# Reshaping a nanobody against a DUF2922 protein

A phenylalanine sits in a loop of the DUF2922 domain-containing protein from Thermanaerovibrio, beside a helix and a strand. The starting nanobody reached it with all three of its binding loops, the CDRs. Every structure and binding effect here comes from prediction rather than measurement.

Target: MKTLRMEFSTVEGKKYSVSLPYAKDDLTEAQVRPVMELMVQKGFLAAPVNGVSGCSLVGREVNRLF

Starting nanobody: QVQLVESGGGLVQAGGSLKVSCAASGRTSSIFATAWFRQAPGKEREFVSGILWTGMTLYADSVKGRFTISRDNTKNTVSLQMDSLKPEDTAVYYCAAVVRPRGSLDDVDSYDYWGQGTQVTVSS

Backbone model:
């Protein structure tokens, strides 16, 4: 099991992240990016964000998906 | 703006099953995730399971395969079916929700709304 770390860019130029623990090892960009874009669109984020900036599967080693 | 009420706790023998439920009211359409945490005497509150607005579910390793989280959007209720219960599952079970998530969803500090808890006791 790994942690999915979803990163967003704030309007202030900082990073904002949300992490999902116990994520599947085989998540792909195609599965994750649309969810992150919906998070921005629906206003689920605690900071004013202007877009997605990346996501990673984190375990013993970090696997950057984009 | 969100209220959470747990129900369904009780006493059960080891190997048995129990279902706890969390009824949400208020601005429930804004909920990003609902989660169950539990706290045993003398221990810190720990993540058990969560369900995201998408329906994606998360399970702590200690409960995976034994517990099932589900959501009924018509009733605004999130339930945790607990099977193959063990004495170490004895705890107060808390429902928690977040509208605007931050950090990791297994962290108590990531949640803004909490129920008052329901006791689950598993006897040996």
């Amino acid at each position: 099991m790994k942690t999915l770390r979803m990163e967003f860019s704030t309007v202030e130029g900082k990073k904002y992240s949300v992490s999902l623990p116990y994520a599947k090892d085989d998540l792909t960009e195609a599965q994750v990016r649309p969810v992150m874009e919906l998070m921005v669109q629906k206003g689920f984020l605690a900071a004013p964000v202007n877009g997605v900036s990346g996501c990673s599967l984190v375990g013993r080693e970090v696997n950057r998906l984009f | 703006q969100v209220q959470l009420v747990e129900s369904g706790g009780g006493l059960v023998q080891a190997g048995g099953s129990l279902k706890v439920s969390c009824a949400a009211s208020g601005r429930t359409s804004s909920i990003f995730a609902t989660a169950w945490f539990r706290q045993a005497p003398g221990k810190e509150r720990e993540f058990v399971s969560g369900i995201l607005w998408t329906g994606m579910t998360l399970y702590a390793d200690s409960v995976k395969g034994r517990f099932t989280i589900s959501r009924d959007n018509t009733k605004n209720t999130v339930s945790l079916q607990m099977d193959s219960l063990k004495p170490e599952d004895t705890a107060v079970y808390y429902c928690a929700a977040v509208v605007r998530p931050r950090g990791s969803l297994d962290d108590v500090d990531s949640y803004d709304y909490w129920g008052q808890g329901t006791q689950v006791t598993v006897s040996s």

Numbering runs sequentially along each chain. The nanobody's F32 (CDR1) and W53 (CDR2) covered that phenylalanine, the target's F44, while CDR3 followed the target's strand. Each variant was built on the baseline, the best design so far.

## I31V + P101A

The first change was I31V + P101A, and predicted binding improved greatly. The binder's A101 in CDR3 kept its hydrogen bond to the target's Y16 and gained backbone hydrogen bonds with F44 and A46. Unlike proline, alanine has a backbone NH to donate, which may explain the gain, though neither change was tried alone. V31, like I31, only grazed the target. This became the baseline.

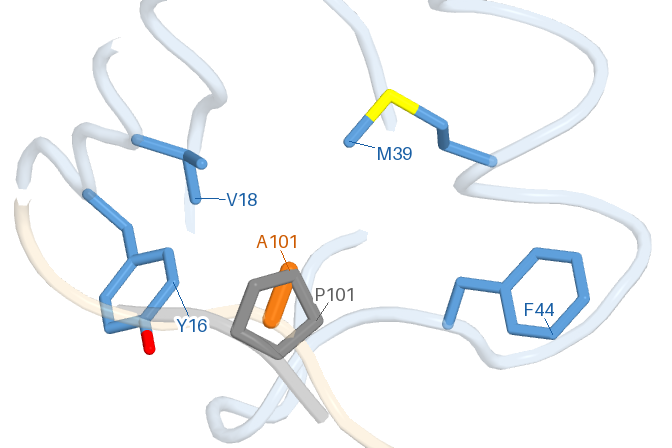
P101A near the target's Y16, V18 and F44, with the old side chain gray, the new one orange and target residues blue. Each close-up shows one of several predicted models, with close polar atoms joined by dashes; some don't hold up in repeat predictions, and the text doesn't count them.

## T54I + V99A + A101P + R102I

With T54I + V99A + A101P + R102I, the nanobody was expected to bind far worse. It could not be placed reliably on the target. The binder's T54, V99 and R102 had been marginal contacts, whereas proline removed the backbone NH at 101.

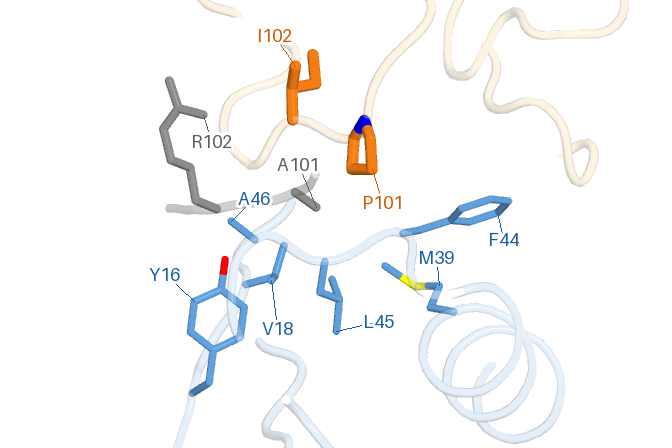
A101P and R102I near the target's Y16, V18 and F44.

## L52F + R100V + S104H + D106W

In the model, L52F + R100V + S104H + D106W sharply decreased binding. No dependable complex emerged. Valine may have been too short to replace the binder's R100 against the target's L45 and A46, and the other changes all added bulk beside the strand.

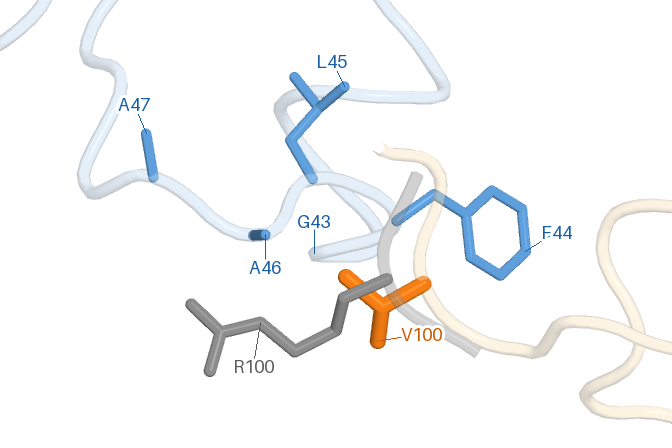
R100V near the target's F44, L45 and A46.

## V31I + F32L + L52F + A101P

Predicted binding under V31I + F32L + L52F + A101P was badly impaired, and the binding mode was uncertain. This amounted to the starting nanobody with F32L + L52F, casting suspicion on that pair, which altered contacts with the target's M39, F44 and L20.

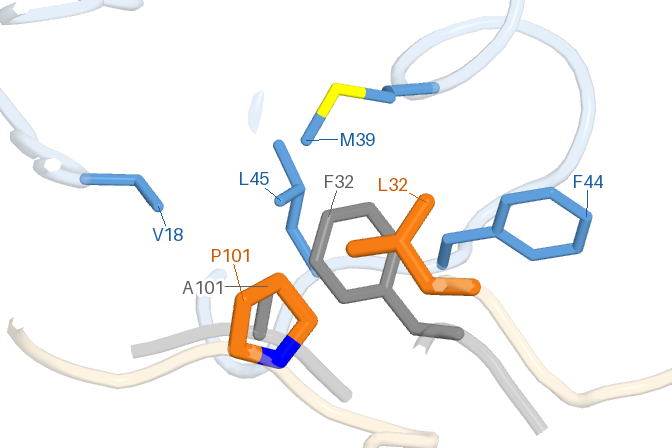
A101P and F32L near the target's V18, M39 and F44.

## F32Y + S104K

The F32Y + S104K form was predicted to perform far worse than the baseline. The binder's Y32 still met the target's M39 and F44, and K104 reached S19 and P21, but the binder's L58 and K64 lost touch with P21 and M1, respectively. Tyrosine's hydroxyl may be costly in such an oily patch.

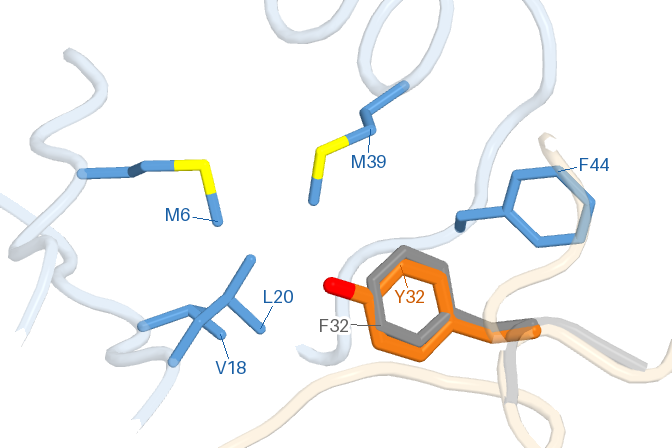
F32Y near the target's M39 and F44.

## F32I + W53S + A101P + L105R

Next came F32I + W53S + A101P + L105R, and computed binding declined steeply. The model found no convincing fit. Both aromatic rings over the target's M39 and F44 were gone, and a charge replaced the leucine beside its L20.

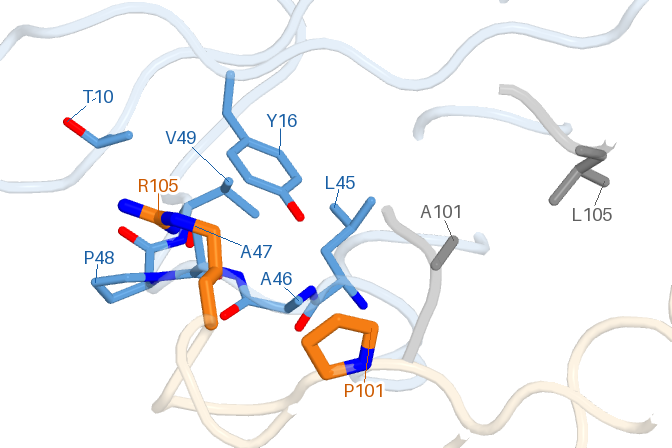
A101P and L105R, laid onto the earlier design's pose, near the target's Y16, L45 and A46.

## L52F + A101P + R102Y + L105Y

Given L52F + A101P + R102Y + L105Y, the nanobody was predicted to bind much more weakly. Its position was unresolved. Both of the binder's leucines against the target's L20 became larger rings, possibly crowding it, and proline returned at 101.

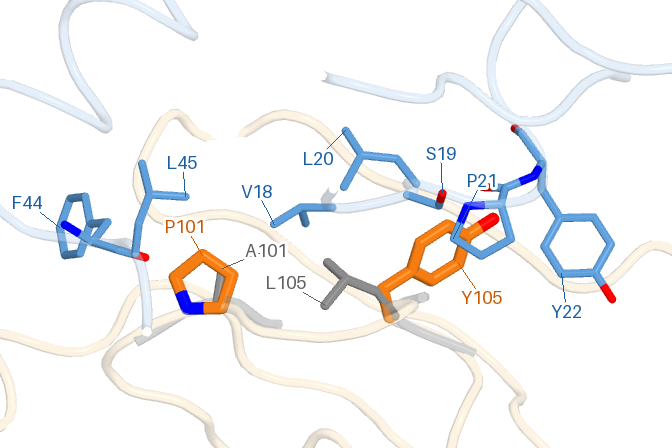
A101P and L105Y, laid onto the earlier design's pose, near the target's V18, L20 and F44.

## Y59V + R100H + S104N + D106I

According to the model, Y59V + R100H + S104N + D106I increased binding. In CDR3, H100 added the target's F44 to its contacts with L45 and A46, N104 settled against S19, and I106 covered Y22 as well as P21. V59 stayed peripheral, while the binder's A101 lost its bond to A46.

Isoleucine plausibly suits the proline and tyrosine rings better than charged aspartate, but the credit belongs to the set. It became the baseline.

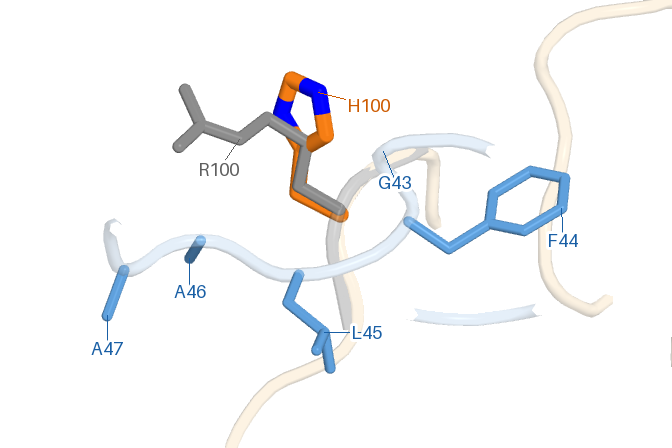
R100H near the target's F44, L45 and A46.

## V99L + I106T

Under V99L + I106T, modelled binding was severely impaired. The binder's T106 still reached the target's P21 and Y22, and L99 remained marginal. However, the binder's F47 and L58 came off P21, and L52 off L20. A smaller, more polar residue at 106 may have loosened this hydrophobic cluster.

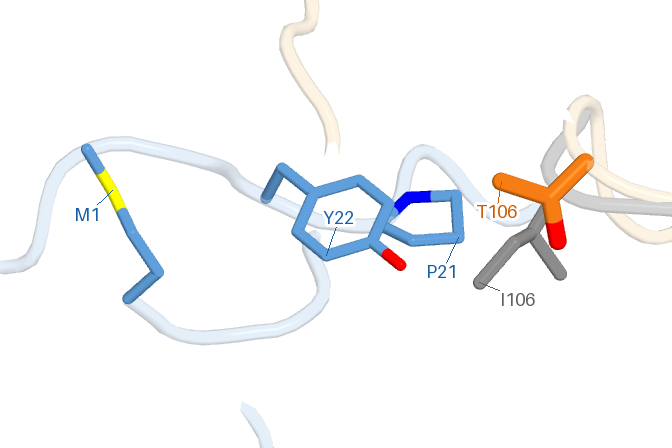
I106T near the target's P21 and Y22.

## F32L + G103D

The F32L + G103D form fell far below the baseline in predicted binding. It had no trustworthy placement. The binder's G103 had made a backbone hydrogen bond with the target's S19, where a side chain might not fit, and position 32 lost its ring.

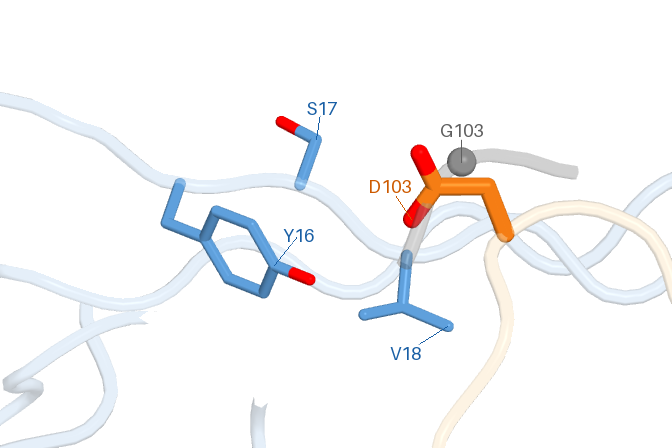
G103D near the target's Y16, S17 and V18.

## L52Q + W53D + H100I + I106V

The change L52Q + W53D + H100I + I106V brought a large predicted decline. The complex could not be modelled with confidence. Polar groups replaced the binder's L52 and W53, probably a poor match for the target's L20, V35, M39 and F44.

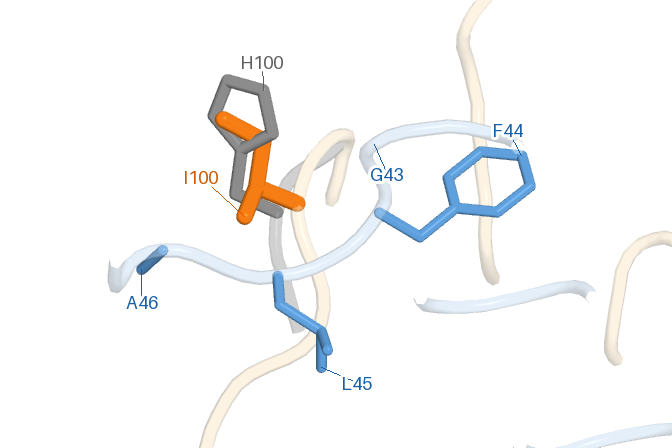
H100I, laid onto the earlier design's pose, near the target's F44, L45 and A46.

## V31T + F32D

Carrying V31T + F32D, the nanobody was expected to bind far less well. No clear arrangement emerged. Since the binder's V31 had been peripheral, the likelier cause was a charge at 32, facing the target's M39 and F44.

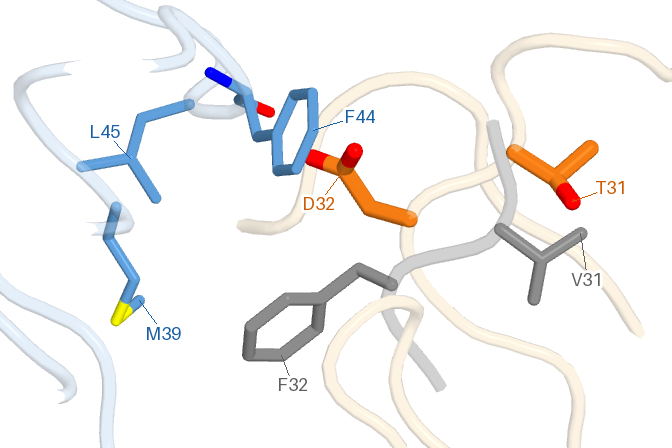
F32D and V31T near the target's M39, F44 and L45.

## W53Y + G103D

The model indicated that W53Y + G103D greatly decreased binding. It again gave no reliable complex. Tyrosine offers less surface than the binder's W53 had spread over the target's V35, M39 and F44, but aspartate at 103 could equally have been responsible.

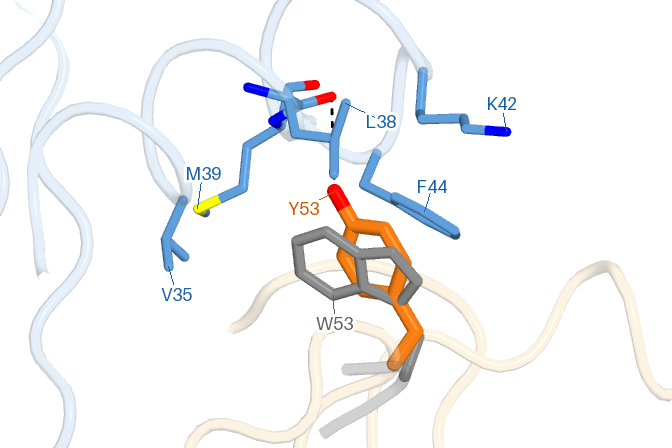
W53Y near the target's V35, M39 and F44.

## S30V + L58M + V99I + N104L

Predicted binding under S30V + L58M + V99I + N104L was impaired. The binder's M58 kept the target's L20 and P21, L104 kept S19, and V30 and I99 only brushed F44. These unchanged contacts do not explain the drop.

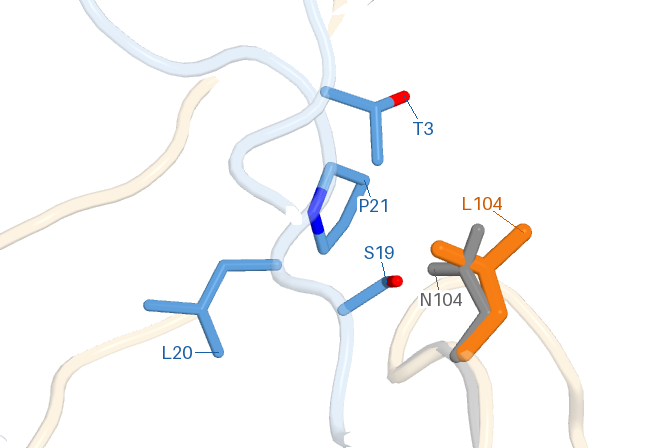
N104L near the target's S19 and P21.

## S30M + W53R + L58F + L105F

The S30M + W53R + L58F + L105F form performed worse than the baseline in the model. The binder's R53 retained the target's F44 but gave up V35 and M39, and F58 traded P21 for Y22. F105 kept its backbone bond to S19 and added V18, while M30 stayed marginal. Such gains apparently could not offset the lost coverage of the helix.

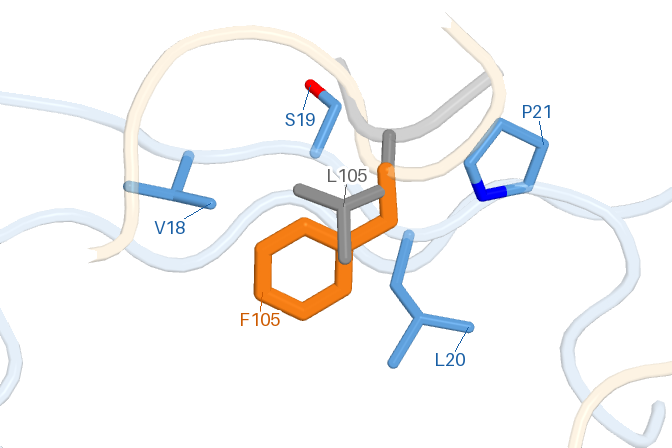
L105F near the target's V18, S19 and L20.

## F32N + G103L

Another change, F32N + G103L, produced a steep decline in expected binding. The nanobody's placement was doubtful. A polar amide now replaced the ring beside the target's M39 and F44, and a bulky residue replaced the glycine against its strand.

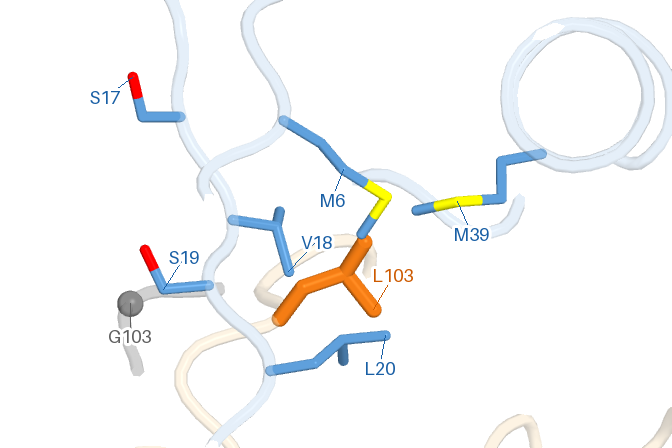
G103L, laid onto the earlier design's pose, near the target's S17, V18 and S19.

## S30H + L58V + V59L + L105I

With S30H + L58V + V59L + L105I, the nanobody was predicted to bind far worse. The binder's shorter V58 left the target's L20 for Y22, while I105 kept its S19 bond and added P21. H30 and L59 hardly made contact. The framework's F47 and A60 both lost Y22, suggesting that this edge of the interface had shifted.

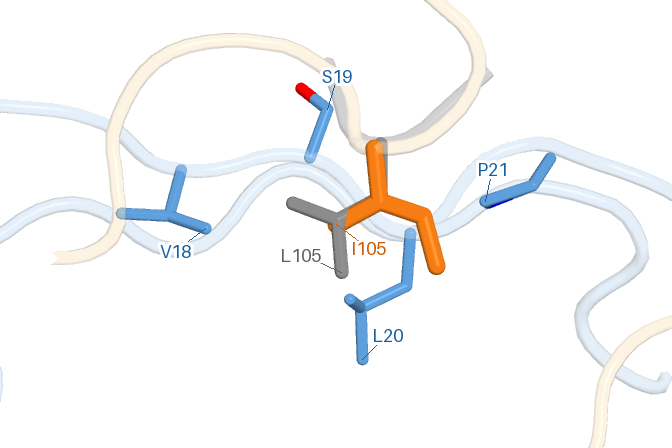
L105I near the target's S19, L20 and P21.

## What this target wants

The best design carried I31V + Y59V + R100H + P101A + S104N + D106I. It had a confidently modelled interface and far better predicted binding than the start.

Final nanobody: QVQLVESGGGLVQAGGSLKVSCAASGRTSSVFATAWFRQAPGKEREFVSGILWTGMTLVADSVKGRFTISRDNTKNTVSLQMDSLKPEDTAVYYCAAVVHARGNLIDVDSYDYWGQGTQVTVSS

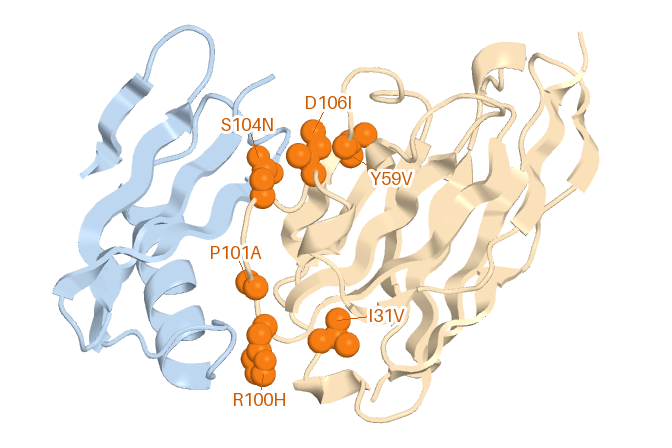
The final complex, with the target pale blue, the binder pale orange and side chains that differ from the start as orange spheres.

The predictions favor the binder's aromatic F32 and W53 over the target's M39 and F44, with W53 extending to V35. Around the target's L20, P21 and Y22, they favor aliphatic side chains: the binder's L52, L58, L105 and I106, supported by framework F47.

In CDR3, they favor H100 against the target's F44, L45 and A46, N104 beside S19, and a backbone free to hydrogen-bond, through A101 to Y16 and F44 and through G103 and L105 to S19.

They argue against proline at the binder's 101, a side chain at 103, and polar or charged replacements at 32, 52, 53 and 106. Because changes always came in groups, each single-position preference remains an inference.